User: The target is a bacterial protein annotated as "Signal peptide prediction".

Target sequence: MKPVTVFRYLWALPNSSIGLLLLVPAVLSDGRIRLVDGVLEISGKAAAWVLERIPFVGPADALTLGHVVLGRSEEILQQWRSHEQVHVRQYERWGPFFIPAYAFSSLYARMKGRDGYFGNRFETEAFMSEKDIIT

Starting binder: QSYPGLGLSKKEQKKLLKDLANGDEPLSPETVKKVIDYMKALYKYAKEKGASKALLARSKRAIKAFEKNPNDPEYQVSAAFILKDLIDFKDSQ

A model of the two together, with the target as the first chain:
Amino acid sequence: MKPVTVFRYLWALPNSSIGLLLLVPAVLSDGRIRLVDGVLEISGKAAAWVLERIPFVGPADALTLGHVVLGRSEEILQQWRSHEQVHVRQYERWGPFFIPAYAFSSLYARMKGRDGYFGNRFETEAFMSEKDIIT
Amino acid sequence: QSYPGLGLSKKEQKKLLKDLANGDEPLSPETVKKVIDYMKALYKYAKEKGASKALLARSKRAIKAFEKNPNDPEYQVSAAFILKDLIDFKDSQ
């Protein structure tokens, strides 16, 4: 494993550890766990329970926490994989500061009269990077 | 059952998606209205057919954002993704 890859995992580790809290509930509830491009994807009832209860964000189909991605099902994880992988790279860049930076970007968008999610710079980066999938 | 406004062909759907995903170009007012009307019809259909809370919430936000700033390139791209998701939901029914 390259030294820079070790650093990216360590830099995002505080956020990844939150996501890893779901490993035990996922196993106990017959959830699915898959490793895709260095990212741990978790789906099933435990992941769905969290995804319905994201504070301030509301219900979601997928959520990235460092190098862990939660999805409602394997099909939804596949649908959102490209998008959530952009968030993984954002966690690798921002480390423990990503969640505060994401929050400020949503606040800034709302202050400018834009939508807090679709006007968020991190979400814009993810959607813009994958727009060729549509065409 | 009848769902007015859902009658766009696959060719028309693909053209709208392409126009939106090219978010660097202003859309004509006619195209903007067509996109908004179609997304709202698809949203109503999805809501009546029990689409997930996540899809409905995202769709409502994207439609509102696009209505407010239809020539914002970022909102055009997000509208394209939401339009595709709503079309895929309809096709799955």
């Amino acid at each position: 494993m390259k030294p820079v890859t070790v650093f990216r995992y360590l830099w995002a580790l505080p956020n990844s550890s939150i996501g890893l809290l779901l490993l035990v509930p996922a196993v106990l509830s017959d959830g699915r766990i898959r490793l895709v491009d260095g990212v741990l994807e978790i789906s099933g009832k435990a992941a769905a329970w969290v995804l319905e209860r994201i504070p301030f964000v509301g219900p979601a189909d997928a959520l990235t926490l460092g190098h862990v991605v939660l999805g409602r099902s394997e099909e939804i994880l596949q649908q959102w994989r490209s998008h959530e992988q952009v968030h993984v790279r954002q966690y690798e860049r921002w480390g423990p500061f990503f969640i505060p930076a994401y929050a400020f970007s949503s606040l800034y968008a709302r202050m400018k009269g834009r939508d807090g999610y679709f006007g968020n710079r991190f979400e814009t980066e993810a959607f813009m990077s994958e727009k060729d999938i549509i065409t | 059952q009848s769902y007015p406004g859902l009658g766009l062909s696959k060719k028309e759907q693909k053209k709208l998606l392409k126009d939106l995903a090219n978010g660097d170009e202003p859309l004509s007012p006619e195209t903007v209205k067509k996109v908004i009307d179609y997304m709202k019809a698809l949203y109503k259909y999805a809501k009546e057919k029990g689409a997930s809370k996540a899809l409905l919430a995202r769709s409502k936000r994207a439609i509102k954002a696009f209505e407010k700033n239809p020539n914002d390139p970022e909102y055009q791209v997000s509208a394209a993704f939401i339009l595709k998701d709503l079309i895929d939901f309809k096709d799955s029914q």

Expert: All structures and binding effects here are computed, not measured.

User: What do the binder mutations Ala54Trp, Glu74Tyr and Lys84Phe do?

Expert: They are predicted to diminish binding greatly. In the starting binder, our reference, Ala54 rests against target Pro59, Ala60 and Asp61, while Glu74 forms salt bridges with target Arg114 and Arg121. Tyrosine lacks that charge, but the mutant cannot be placed reliably, so the cause is uncertain.

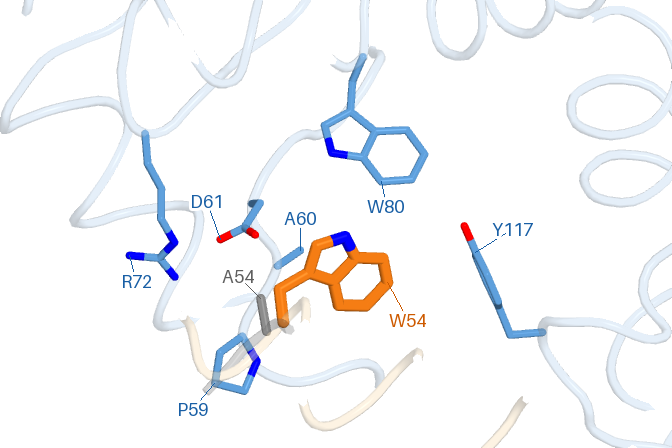
Ala54Trp, with the old side chain gray, the new one orange, and target residues including Pro59, Ala60 and Asp61 blue. Throughout, dashed lines are the polar contacts of just the one model drawn; the description keeps to bonds found in a majority of the models.

User: What about Lys34Glu, Ala54Gly and Ala80Gly?

Expert: Computed binding goes down. Binder Gly54 only grazes the target loop that alanine rested on, and binder Arg58 loses target Phe118. Position 34 has no steady contact either way. The flexible glycines may also loosen helices 3 and 4.

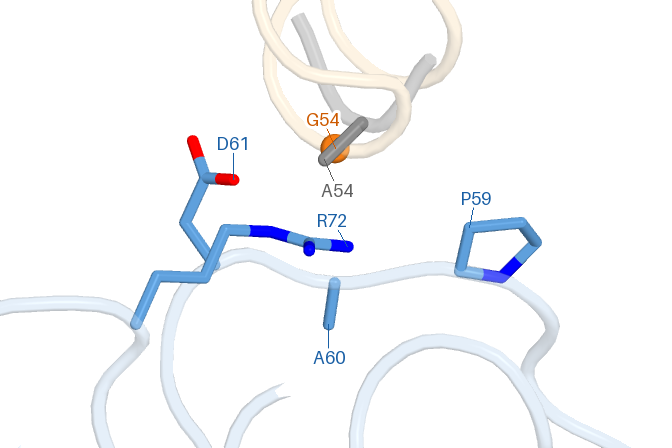
Ala54Gly beside target Pro59, Ala60, Asp61 and Arg72.

User: And Leu17Phe, Ala80Glu and Phe81Arg?

Expert: Predicted binding is sharply reduced. Binder Glu80 and Arg81 form salt bridges with target Lys131 and Glu130, respectively, but binder positions 17, 21 and 81 stop packing against target Ile134. The charge pairs apparently cannot replace that hydrophobic contact.

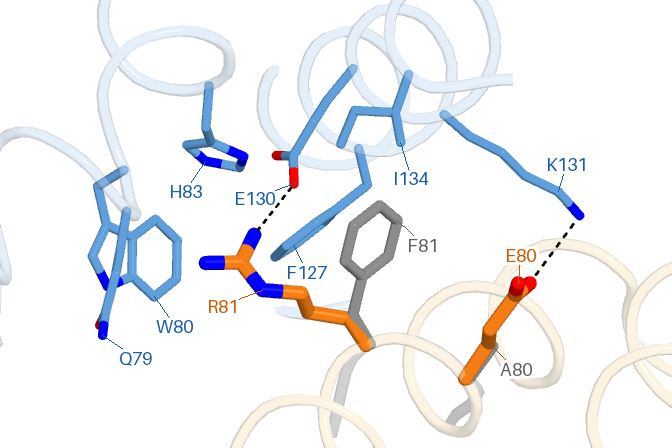
Phe81Arg and Ala80Glu near target Phe127, Glu130, Lys131 and Ile134.

User: How do Ser52Lys, Ala65Phe and Ala80Phe fare?

Expert: They are expected to hurt badly. The original small residues only brush target Asp61, Asp115 and Ile134, respectively. Larger ones may not fit, though there is no dependable model of the complex to confirm it.

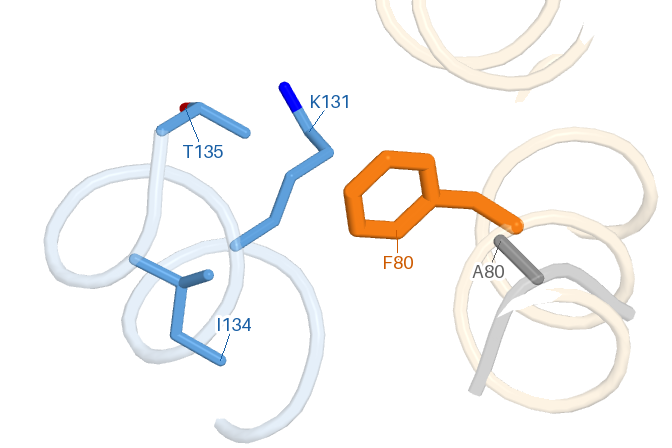
Ala80Phe beside target Lys131, Ile134 and Thr135.

User: What happens with Arg61Tyr and Lys68Glu?

Expert: Computed binding goes down steeply. In the reference's helix 3, Arg61 pairs with target Asp115, and Lys68 hydrogen-bonds to the backbone of target Gly113. Losing these positive side chains plausibly matters, but the mutant's placement is uncertain.

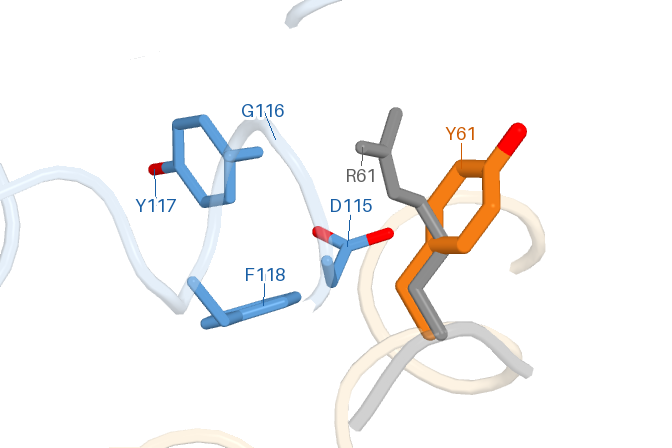
Arg61Tyr near target Asp115 and Phe118.

User: And Leu55Phe with Arg58Tyr?

Expert: This mutant is predicted to bind much worse. Binder Tyr58 lies against target Trp80, Tyr117 and Phe118 but gives up arginine's salt bridge to target Asp61, and Phe55 finds no steady partner. Other helix 3 contacts with target Pro59, Gly113 and Asp115 go too, suggesting that the helix sits less well.

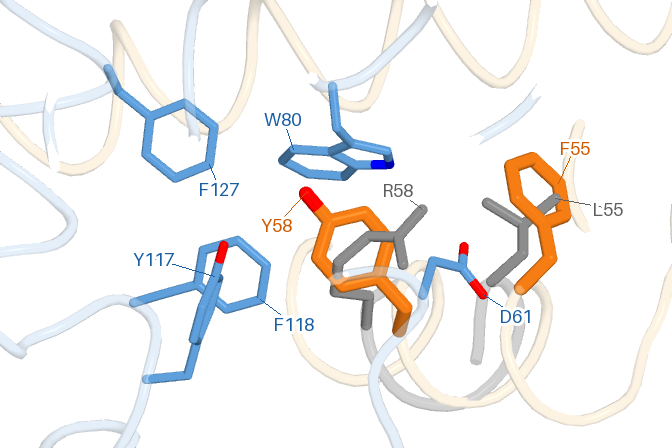
Arg58Tyr and Leu55Phe near target Asp61, Trp80, Tyr117 and Phe118.

User: What about Ser78Ala and Asp85Leu?

Expert: The pair is predicted to boost binding, and this mutant becomes the reference. On helix 4, Ala78 keeps target Phe118 and adds Phe127. Binder Leu85 trades a hydrogen bond to target Gln79 for packing against Gln79 and Trp80, while binder Arg58 swaps its salt bridge with target Asp61 for a hydrogen bond to Tyr117. A less polar helix face probably suits this aromatic surface, though neither mutation is tested alone.

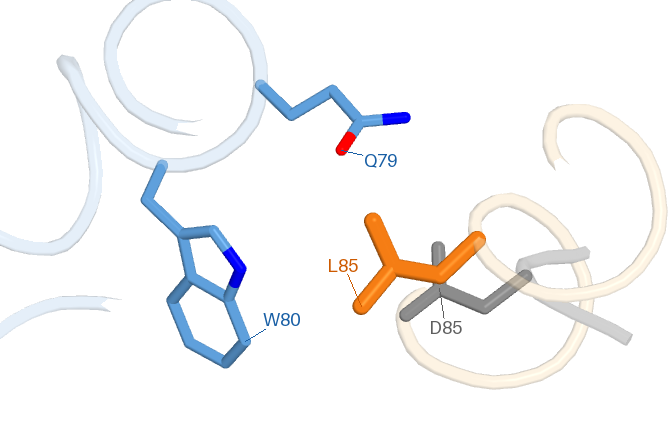
Asp85Leu beside target Gln79 and Trp80.

User: What do Leu55Phe and Asp72Gly do?

Expert: Predicted binding is greatly reduced. Binder Phe55 only skims target Asp61, as leucine did. Glycine removes the binder loop's salt bridge to target Arg114, and binder Tyr75 loses its hydrogen bond to the backbone of target Asp115, which may explain the drop.

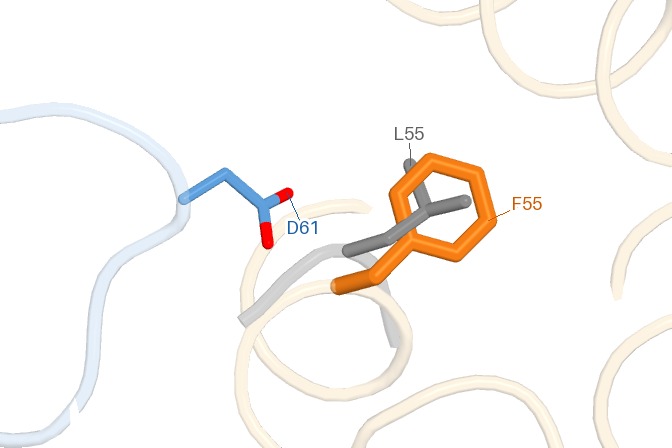
Leu55Phe beside target Asp61.

User: How about Lys18Val, Asn22Ile and Ala54Ile?

Expert: They are expected to hurt considerably. Binder Val18 retains target Thr135, Ile22 joins it there, and Ile54 adds target Arg72 to alanine's partners. These contacts do not explain the decline.

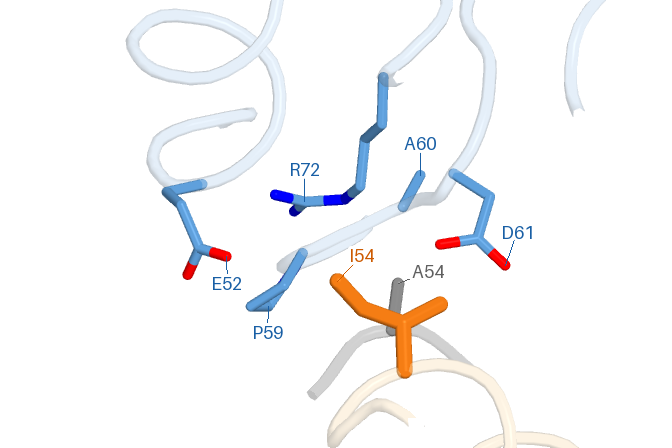
Ala54Ile near target Pro59, Ala60, Asp61 and Arg72.

User: And Lys53His, Glu74Gln and Phe81Tyr?

Expert: Computed binding goes far down. Binder His53 gains a hydrogen bond to target Glu52, Gln74 turns the salt bridge with target Arg114 into a hydrogen bond, and Tyr81 keeps phenylalanine's partners. Burying tyrosine's hydroxyl could be costly, but the contacts show no clear cause.

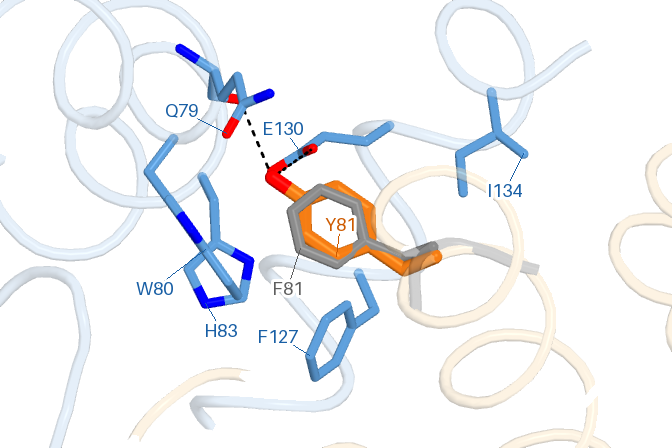
Phe81Tyr among target Trp80, Phe127, Glu130 and Ile134.

User: What comes of Ala54Met, Arg61Glu and Tyr75Gln?

Expert: The mutant is predicted to bind far worse, and no trustworthy arrangement emerges. In the reference, Arg61 pairs with target Asp115, and Tyr75 leans on target Arg114 and Phe118. Glutamate could repel the aspartate, while glutamine gives up an aromatic ring.

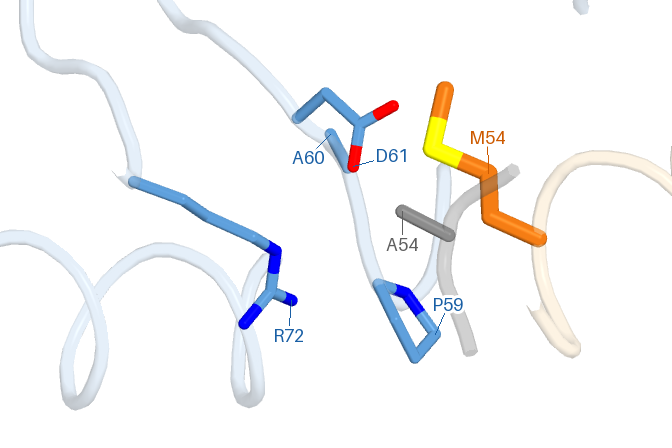
Ala54Met beside target Pro59, Ala60 and Asp61.

User: What about Asp24Trp with Ala54Lys?

Expert: They are predicted to diminish binding severely. Binder Asp24 hardly reaches target Lys131, whereas Ala54 sits against the target's Pro59 loop. A long, charged lysine may fit poorly there, but the new contacts cannot be determined.

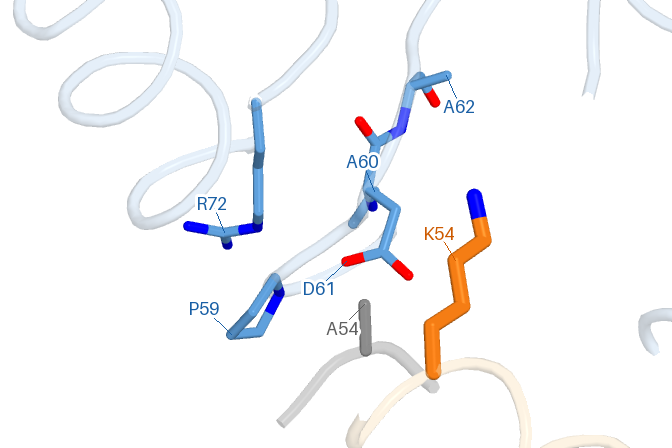
Ala54Lys near target Pro59, Asp61 and Arg72.

User: And Ser52Pro with Ala54Leu?

Expert: Predicted binding is much reduced. Binder Pro52 meets target Ile76 but lacks serine's hydrogen bond to target Asp61. Binder Leu54 keeps Asp61 yet leaves target Pro59 and Ala60 for Trp80, and binder Ile82 loses target Phe118. The binder seems to shift into a poorer fit.

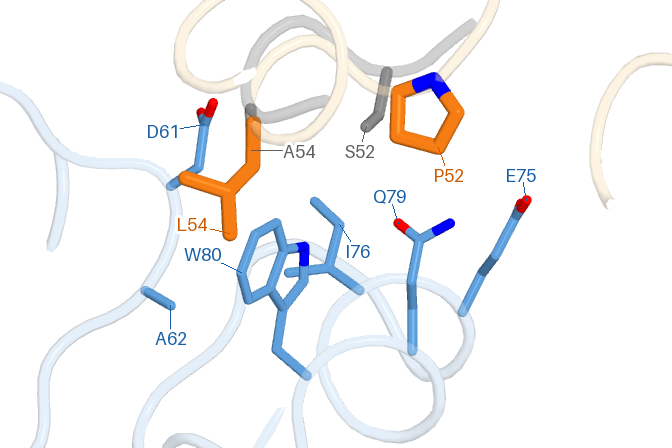
Ala54Leu and Ser52Pro near target Asp61, Ile76 and Trp80, with the old binder overlaid on the new pose.

User: How do Asp24Glu and Leu55Val fare?

Expert: Computed binding goes down sharply. Binder position 24 loses its faint touch on target Lys131, and position 55 still just grazes target Asp61. Binder Leu85 also loses target Trp80, but these small changes hardly account for so large an effect.

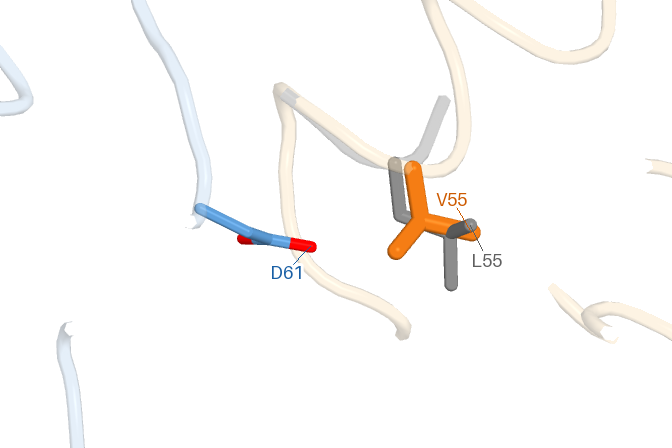
Leu55Val beside target Asp61.

User: What about Arg58Tyr, Ala62Pro and Phe81Tyr?

Expert: These are expected to hurt greatly. In the reference, Arg58 hydrogen-bonds to target Tyr117, Ala62 touches target Phe118, and Phe81 lies among target Trp80, Phe127, Glu130 and Ile134. Proline may distort helix 3, though the mutant's modelled position is too uncertain to tell.

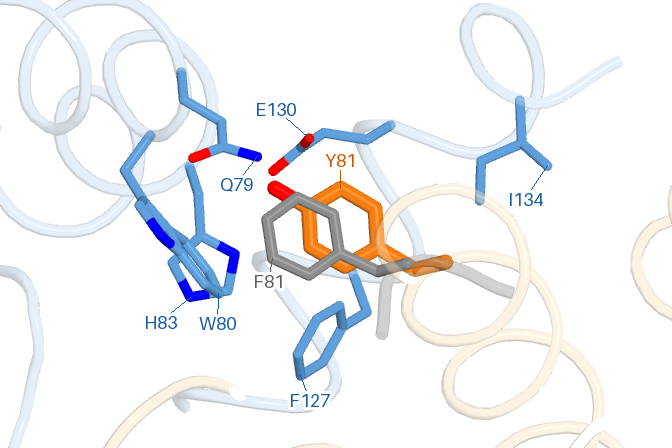
Phe81Tyr near target Trp80, Phe127 and Ile134.

User: And Lys18Arg, Arg61Lys and Tyr75Trp?

Expert: This mutant is predicted to bind much worse. Binder Arg18 retains target Thr135, while Lys61 keeps the salt bridge to target Asp115 but loses Phe118. Binder Trp75 loses target Arg114 and the hydrogen bond to Asp115's backbone. Shape may matter here beyond charge or aromatic character.

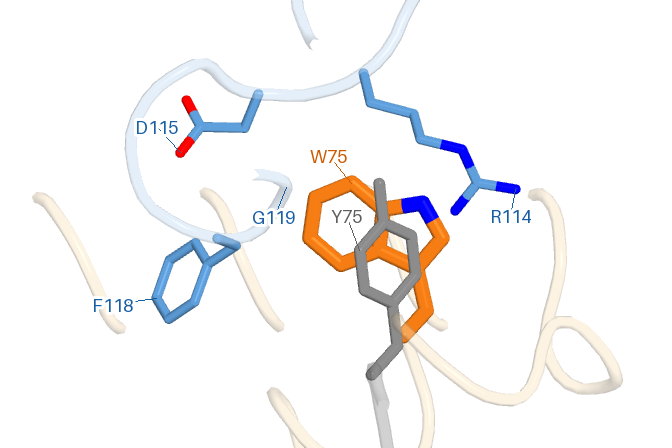
Tyr75Trp beside target Arg114, Asp115 and Phe118.

User: What do Ala21Ile, Glu74Ala and Ile82His do?

Expert: Computed binding goes up, making this mutant the reference. On helix 1, Ile21 nestles against target Lys131, Ile134 and Thr135, where alanine made only glancing contact. On helix 4, Ala74 gives up the salt bridge to target Arg114 but keeps Thr124 and adds Met128, while His82 meets target Phe127 as well as Phe118. Broader packing probably outweighs the lost charge pair, though no single mutation can be credited.

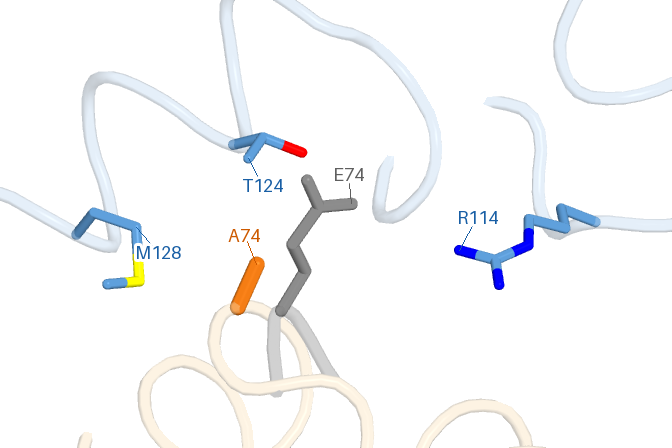
Glu74Ala near target Arg114, Thr124 and Met128.

User: How about Ala54Trp with Asp88Ser?

Expert: Predicted binding is reduced. Binder Trp54 touches the same target loop residues as alanine, and Ser88 preserves the hydrogen bond to target Gln79. Target Ile134 loses binder Phe81 and gains binder Lys84, possibly a poor exchange, but the cause is unclear.

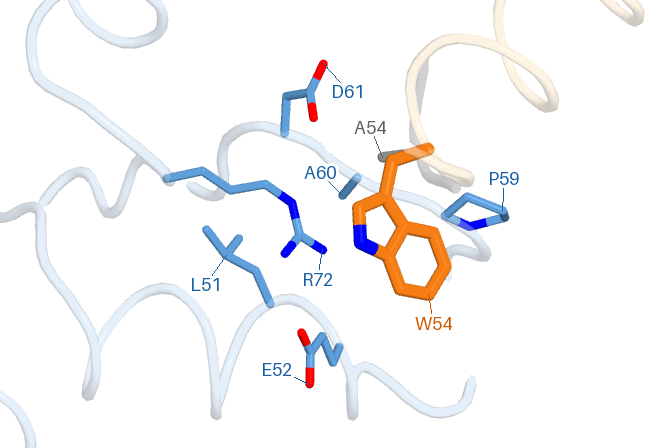
Ala54Trp beside target Pro59, Ala60 and Asp61.

User: Which design is best overall, and what does this target want?

Expert: The best carries Ala21Ile, Glu74Ala, Ser78Ala, Ile82His and Asp85Leu. It is predicted to bind far better than the start, with a confidently modelled interface.

Final binder: QSYPGLGLSKKEQKKLLKDLINGDEPLSPETVKKVIDYMKALYKYAKEKGASKALLARSKRAIKAFEKNPNDPAYQVAAAFHLKLLIDFKDSQ

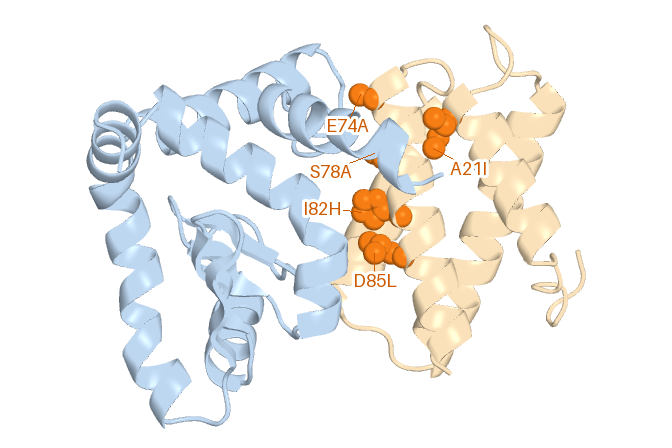
The final complex, with the target pale blue, the binder pale orange, and side chains that differ from the start as orange spheres.

The predictions favor a largely nonpolar face on binder helix 4. Small Ala74 and Ala78, with Val77, Phe81 and the ring of His82, cover the target surface around Phe118, Phe127 and Met128. Larger aliphatic residues extend the patch, with binder Leu85 on target Trp80 and binder Ile21 on target Ile134.

Around that patch, they favor keeping binder Tyr75 against target Phe118, along with polar links from binder Ser52, Arg58, Arg61 and Asp72 to target Asp61, Tyr117, Asp115 and Arg114, respectively.

They disfavor replacing binder Ala54, putting arginine or tyrosine in place of Phe81, and introducing glycine or proline into the contacting helices. Even conservative swaps can accompany large predicted losses. Because every mutant combines mutations, these preferences for individual positions remain inferences.